The target is a bacterial UDP-N-acetylglucosamine 2-epimerase of the non-hydrolyzing type, represented here by a partial sequence. The site combines a short beta strand with the neighbouring loops and helices, and the binder is a nanobody (VHH).

Target sequence: MKSGQTLSEITSKSITQLEQVIQLEKPDMVLVHGDTMTTFAGGLAAFYNQVPIGHVEAGLRSYDKYSPFPEEVNRQLVGVLADLHLHLLKMLHRIC

Starting nanobody: QVQLQESGGGLVQAGGSLRLSCAASGSMLFAWAQGWYRQAPGKQRELVAAIFWSMIIAYANSVKGRFTISRDNAANTVYLQMNSLKPEDTAVYYCNVYFMAFVAMVWMYWGQGTQVTVSS

This is the structural model for those sequences.
């Protein structure tokens, strides 16, 4: 990511770029890892295209939406979007 | 895009064997892993076996020693040899393929499924 980008700029670019991949590849499921802006963007792009979403490694809850920022809110948002929590896929991710 | 077609399912008596095949059509560029999953009525889909392009193989504990996963790269086909079948192995078996390129996003495709029924 470029230095100096706003969270809004990162998010909007990620959503459109990841949507293009989803529309070209037409997957049966998208898997997203973690609690970054790219994680949320991938989940949202998959949701907009009605592609099922698996979420790996959701992170710990802090119960404070500003701490860690913006990861706590990203965790909540991706959690709403995700259809499956896949233990084996977490292991597959680590092998890579 | 990739399409997967399973074959080789059927009815078999306990103690018997079946060999499932999963033929892939389309580009396998950036393919990362292939797996076999199964789903019995009213249950969640569960992993049976996986084979990675890194040559790592994984099995569910319930099938270790009885099932063997292998891949024929020339035929773009992955196999599941199922021996010593038990009634609890009865399920629809699905293959899948995982792709991963330069980003943290992984994507996958499922086959249509093939029924395996093991009678006592």
């Amino acid at each position: 990511m470029k230095s100096g980008q706003t969270l809004s700029e990162i998010t909007s670019k990620s959503i459109t770029q990841l949507e293009q991949v989803i529309q070209l590849e037409k997957p049966d499921m998208v898997l997203v890892h973690g609690d970054t802006m790219t994680t949320f963007a991938g989940g949202l792009a998959a949701f907009y295209n009605q592609v099922p979403i698996g979420h790996v490694e959701a992170g710990l809850r802090s119960y404070d939406k500003y701490s860690p920022f913006p990861e706590e809110v990203n965790r909540q948002l991706v959690g709403v979007l995700a259809d499956l929590h896949l233990h084996l896929l977490k292991m597959l991710h680590r092998i890579c | 895009q990739v399409q997967l077609q399973e074959s080789g399912g059927g009815l078999v008596q306990a103690g018997g064997s079946l060999r499932l095949s999963c033929a892939a059509s389309g580009s396998m560029l950036f393919a990362w892993a292939q797996g076999w999953y199964r789903q019995a009525p009213g249950k969640q889909r569960e992993l049976v076996a996986a084979i990675f392009w890194s040559m790592i193989i994984a099995y569910a504990n319930s099938v270790k020693g009885r099932f063997t996963i292998s891949r024929d790269n020339a035929a773009n086909t992955v196999y599941l040899q199922m021996n010593s079948l038990k009634p609890e192995d009865t399920a629809v078996y699905y293959c899948n393929v995982y792709f991963m390129a330069f980003v943290a996003m992984v994507w996958m495709y499922w086959g249509q499924g093939t029924q395996v029924t093991v009678s006592s």

All structures and binding effects below are computed, and only experiments could confirm them. Numbering is sequential along each chain and follows no antibody scheme.

At the start, the nanobody's CDR3 lies along the target strand, with Val106 and Met108 making backbone hydrogen bonds to target Asp28, Met29 and Leu31. Binder Trp32 and Phe52 reach the helix around target Leu92 and Ile95. Each step mutates the best design so far, which I call the reference, and is compared with it.

Step 1 is V106L + Y109M, and per the model, binding moves downward. In the reference, binder Val106 sits against target Leu31, while Tyr109 rests on target Glu25 and Pro27 and hydrogen bonds to the Glu25 backbone. The variant has no reliable pose, and this pair alone cannot tell us which mutation is responsible.

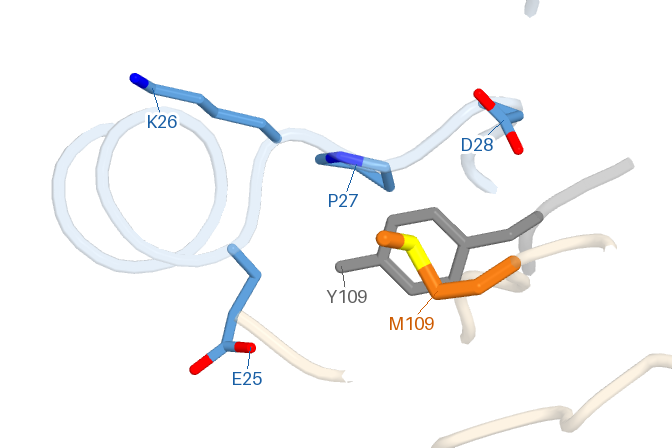
Y109M beside target Glu25, Lys26, Pro27 and Asp28, with the old side chain in gray, the new one in orange and target residues in blue. In every panel, a dashed line is a polar contact in that particular model; only those that persist from model to model count as bonds in the text.

In step 2, M108A + Y109D, predicted affinity falls. Binder Met108 lies against target Met29 and Leu31, which alanine would struggle to reach. Aspartate at 109 would put a negative charge near target Glu25 and Asp28. Either could hurt, but there is no trustworthy pose to check.

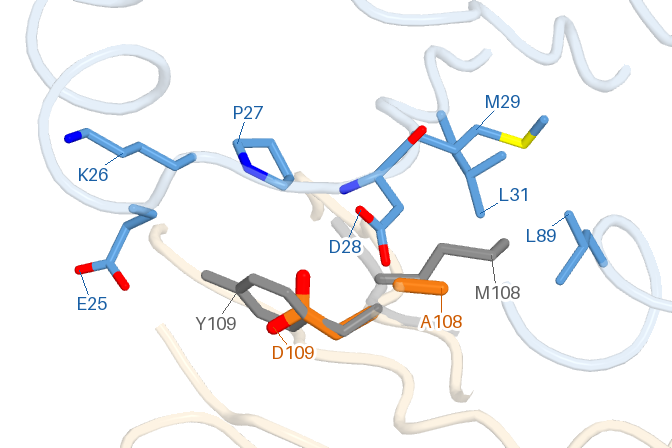
M108A + Y109D laid onto the reference pose, near target Glu25, Pro27, Asp28, Met29 and Leu31.

Step 3 tries W32V + W107H, and the computed consequence is a loss. Binder Trp32 in CDR1 covers target Leu92 and Cys96, and Trp107 covers Glu25 and Pro27. Both replacements offer less nonpolar surface, which may be why no convincing complex emerges.

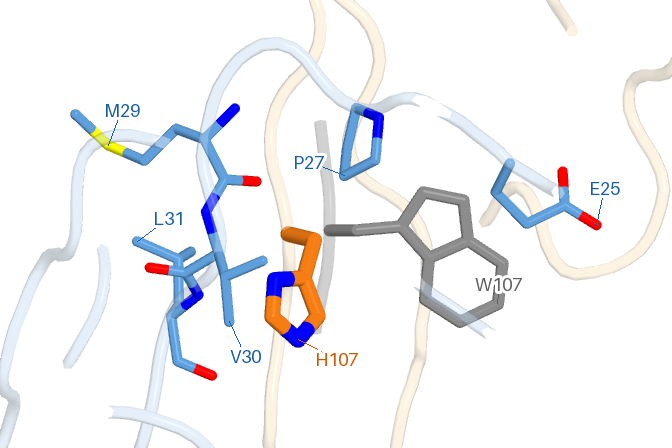
W107H laid onto the reference pose, near target Glu25, Pro27 and Val30.

With F52Y + Y98D in step 4, modelled affinity probably sinks below the reference. Binder Phe52 in CDR2 touches target Ile95, and Tyr98 in CDR3 touches Leu31 and Leu92. A carboxylate between leucines looks costly, though the pose is uncertain and the mutations are not separated.

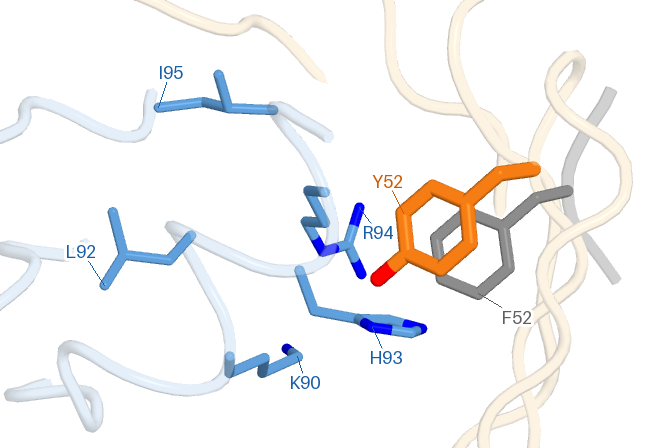
F52Y near target Leu92, His93, Arg94 and Ile95.

Step 5 is Y109M alone; think of it as a predicted downgrade. Again the binder cannot be placed reliably, so this mutation could account for step 1 by itself. Flexible methionine is presumably a poor substitute for a flat ring against target Glu25 and Pro27.

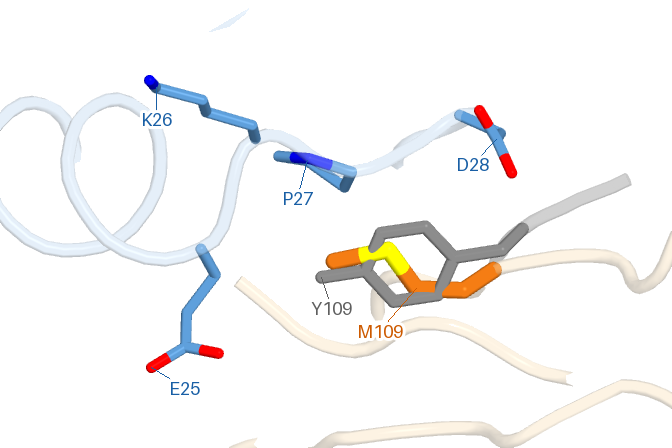
Y109M next to the target stretch from Glu25 to Asp28.

Step 6 combines F52Y + V106L, and per the model, binding moves upward. Binder Leu106 keeps valine's backbone bond and packing with target Leu31, while Tyr52 has no consistent contact. Nearby, binder Ala104 picks up target His33, and Met105 trades Val21 for Val32 and Gly42; Trp32 leaves Cys96. CDR3 may be seating better, but neither mutation can claim the credit alone. Both carry forward into the new reference.

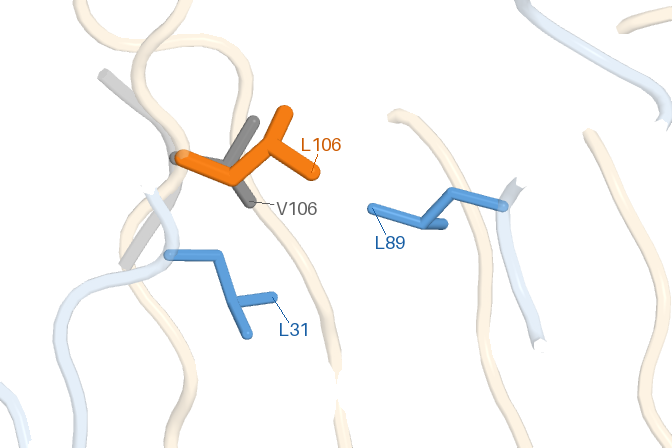
V106L with target Leu31 and Leu89.

For M108S in step 7, predicted affinity falls sharply, and no dependable pose remains. Binder Met108 had paired its backbone with target Asp28 and Met29 and leaned on Met29. Serine has the same backbone atoms, so the long nonpolar side chain seems to help hold this stretch in place.

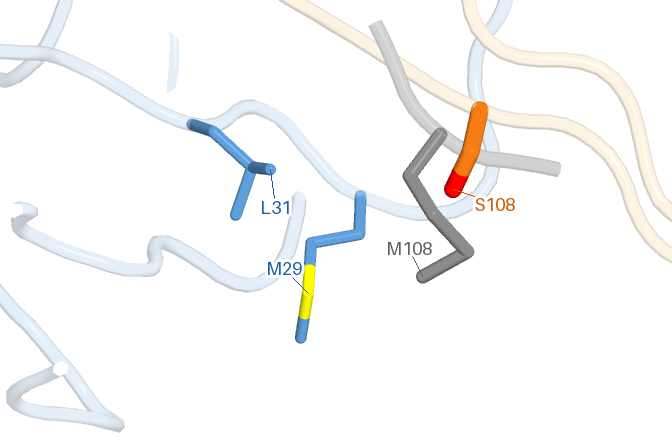
M108S with target Met29 and Leu31.

Step 8, L106R + M108L, comes out as a computed loss, also without a clear pose. Arginine would bring a charge against target Leu31, and leucine changes the shape facing Met29. I suspect the arginine, but the pair does not prove it.

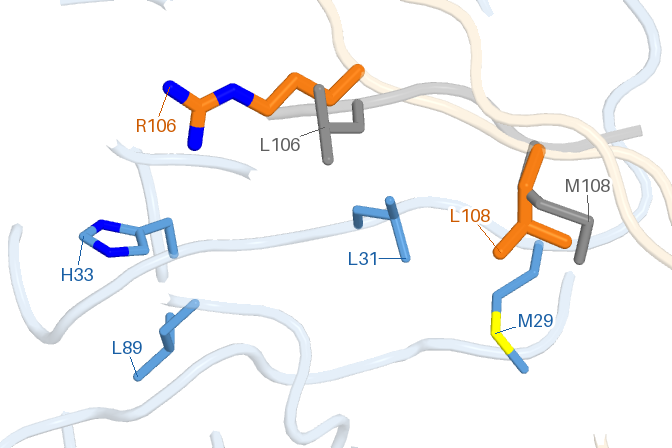
L106R + M108L near target Met29, Leu31, His33 and Leu89.

With Y98R in step 9, modelled affinity probably sinks far below the reference. Binder Tyr98 had rested on target Leu31, and the arginine variant finds no settled position. A flexible, charged side chain likely suits this greasy patch much less than a ring does.

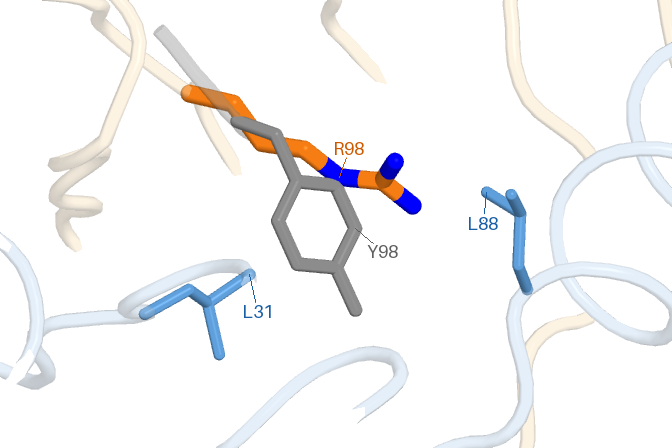
Y98R near target Leu31 and Leu88.

Step 10 is M105I, which you can think of as a predicted upgrade. Binder Met105 touched target Leu18, Val32, Thr38 and Gly42; isoleucine keeps only Leu18 and Thr38, and the pose shifts. The contacts do not explain the gain, although beta-branched residues favor strand geometry and might stiffen this segment. Ile105 joins the reference.

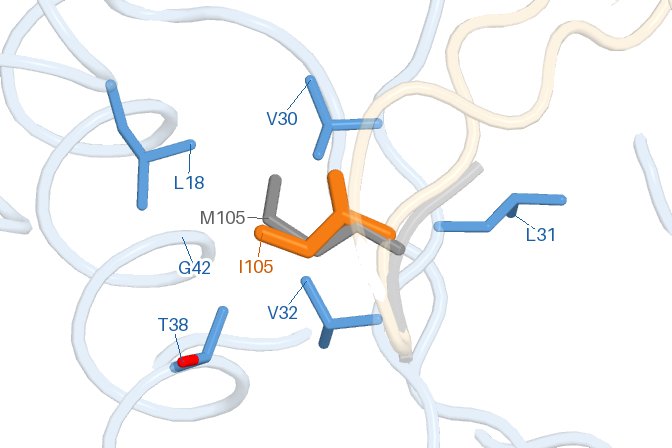
M105I among target Leu18, Val32, Thr38 and Gly42.

Step 11 brings A104E + W107F, and per the model, binding moves strongly upward. Binder Glu104 keeps the backbone bond to target His33, gives up alanine's packing there, and gains a hydrogen bond to Thr36 plus contact with Thr38. Phe107 covers the same patch as tryptophan did: target Val21, Ile22, Glu25, Pro27 and Val30. Binder Trp32 also gains target Leu88. The added polar bond, a neater ring fit or both could be responsible, and both mutations enter the reference.

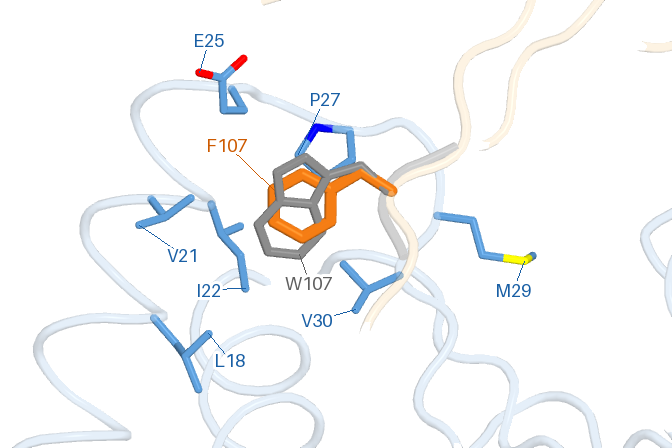
W107F among target Val21, Ile22, Glu25, Pro27 and Val30.

For E104H in step 12, predicted affinity stays about level. Histidine retains the backbone bond to target His33, moves the other hydrogen bond from Thr36 to His33, and packs against both. A negative charge thus appears unnecessary here. The reference keeps Glu104.

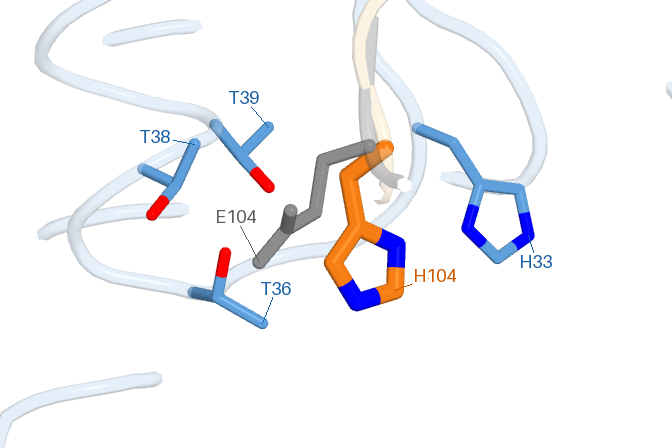
E104H with target His33, Thr36, Thr38 and Thr39.

Step 13, Y98I + M108S, gives a large computed loss. Binder Tyr98 now spans target Leu31, Leu92 and Ile95, whereas isoleucine reaches only Leu31. Framework residues Tyr37 and Leu47 lose their hydrogen bond and packing, respectively, with target Leu92. Ser108 keeps its backbone bonds and Met29 contact, but it was damaging alone in step 7, so Ile98 cannot take all the blame.

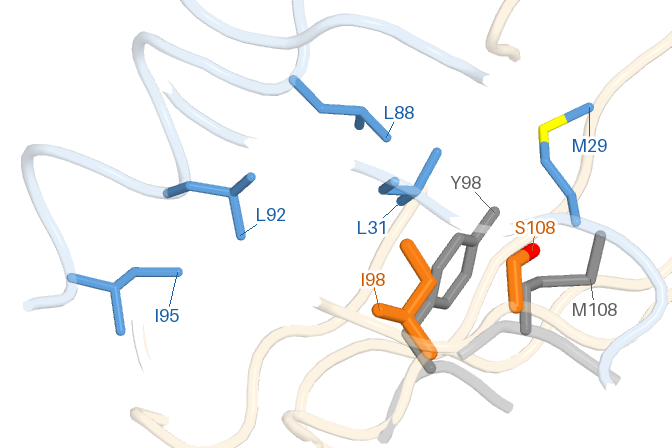
Y98I + M108S with target Met29, Leu31, Leu92 and Ile95.

With L106G + F107G in step 14, modelled affinity probably sinks far below the reference, and no credible pose is found. Glycines remove the side chains covering target Leu31 and the patch around Val21 and Pro27. They probably also loosen the backbone where it needs to pair with the target strand.

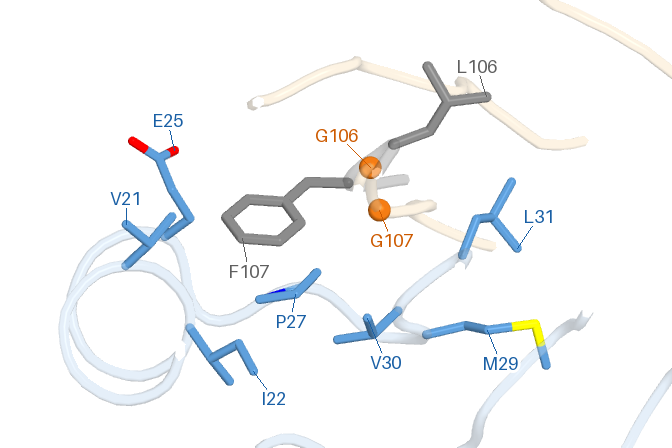
L106G + F107G near target Val21, Ile22, Pro27, Val30 and Leu31.

Step 15 is the reversion Y52F; think of it as a major predicted downgrade. Binder Tyr52 touches target Leu92 in this reference, and phenylalanine touches Ile95 as well. However, binder Trp32 loses target Leu88 and Met91, and Tyr37 loses its bond to the Leu92 backbone. The hydroxyl may help position the binder on this helix, though no hydrogen bond from it to the target explains the effect.

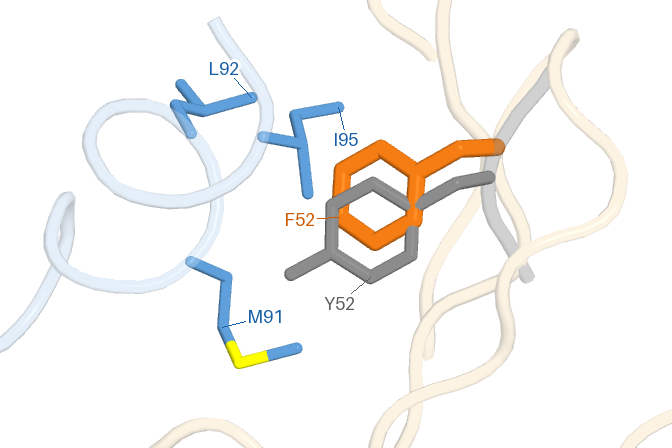
Y52F with target Met91, Leu92 and Ile95.

After Y52D + Y109V in step 16, binding moves steeply downward in the model. Binder Asp52 leaves target Leu92 for Met91 and forms a salt bridge with Arg94. Val109 merely grazes target Asp28, abandoning Glu25 and Pro27. The pose shifts, and binder Gln1 lets go of target Glu25 and Lys26. The salt bridge apparently cannot make up for what goes with the rings.

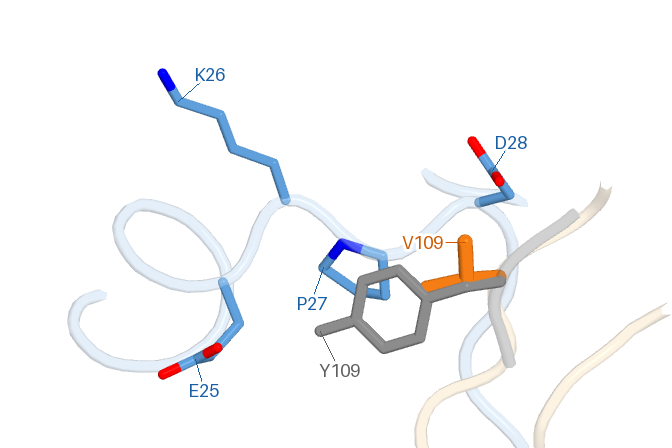
Y109V beside target Glu25, Lys26, Pro27 and Asp28.

For F30R + W32I in step 17, predicted affinity falls. Binder position 30 has no lasting target contact with either residue. Ile32 touches target Ile95 instead of tryptophan's Leu88 and Met91, the pose moves, and the framework loosens its hold on target Leu92. That points toward position 32, although an indirect effect of Arg30 remains possible.

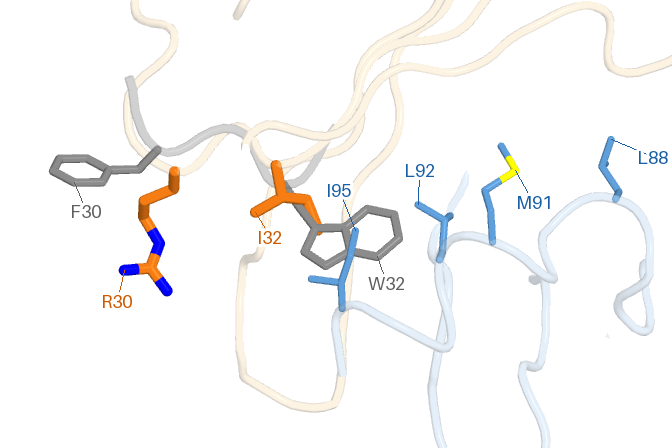
F30R + W32I with target Leu88, Met91, Leu92 and Ile95.

Step 18, Y98S + Y109H, produces a large computed loss. Binder Ser98 makes no stable contact where tyrosine bridged target Leu31, Leu92 and Ile95. His109 keeps target Pro27 but loses Glu25. The binder shifts, with Trp32 leaving target Leu88 and Met91. Both smaller side chains give up coverage, so both may contribute.

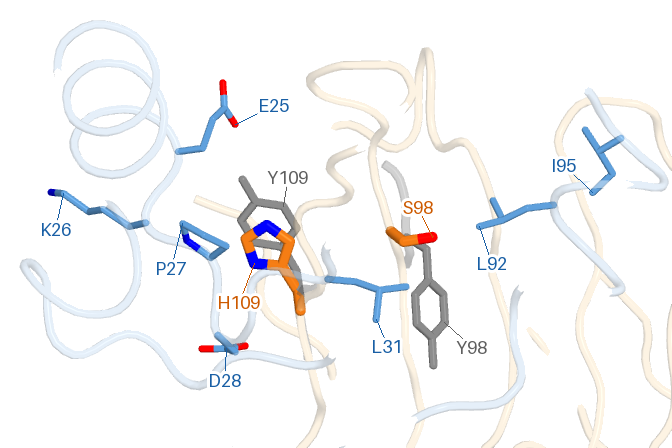
Y98S + Y109H near target Glu25, Pro27, Leu31, Leu92 and Ile95.

With Y109F in step 19, modelled affinity probably stays level with the reference. Phenylalanine cannot hydrogen bond to the target Glu25 backbone, yet it still lies on Glu25 and Pro27 and adds Lys26, while some contacts elsewhere rearrange. Set beside Y109M, this suggests the ring matters more than its hydroxyl. The reference keeps Tyr109.

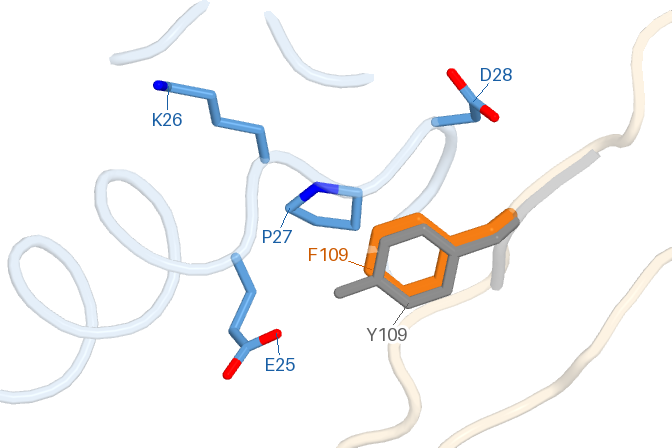
Y109F against target Glu25, Lys26, Pro27 and Asp28.

The best design overall is the reference from step 11, carrying F52Y + A104E + M105I + V106L + W107F. It is predicted to bind far better than the start, with a confidently modelled interface.

Final sequence: QVQLQESGGGLVQAGGSLRLSCAASGSMLFAWAQGWYRQAPGKQRELVAAIYWSMIIAYANSVKGRFTISRDNAANTVYLQMNSLKPEDTAVYYCNVYFMAFVEILFMYWGQGTQVTVSS

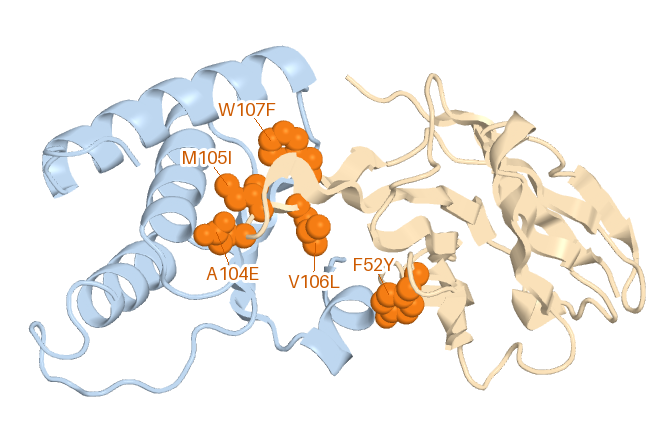
The whole final complex, with the target in pale blue, the binder in pale orange and side chains that differ from the start as orange spheres.

For this target, the predictions favor a CDR3 that pairs with the strand, using the backbones of binder positions 104, 106 and 108 against target His33, Leu31, Met29 and Asp28. Along it, they favor polar glutamate or histidine at 104, isoleucine over methionine at 105, and methionine at 108. Leucine at 106 and phenylalanine at 107 supply nonpolar cover, though each was adopted as part of a pair. Position 109 does best with tyrosine or phenylalanine over target Glu25 and Pro27.

On the target helix from Leu88 to Ile95, the predictions favor large aromatics: binder Trp32, Tyr98 and Tyr52 with its hydroxyl, backed by framework Tyr37 and Leu47. They argue against charged or smaller residues at 98, serine at 108, glycines in the paired strand, and giving up the ring at 109.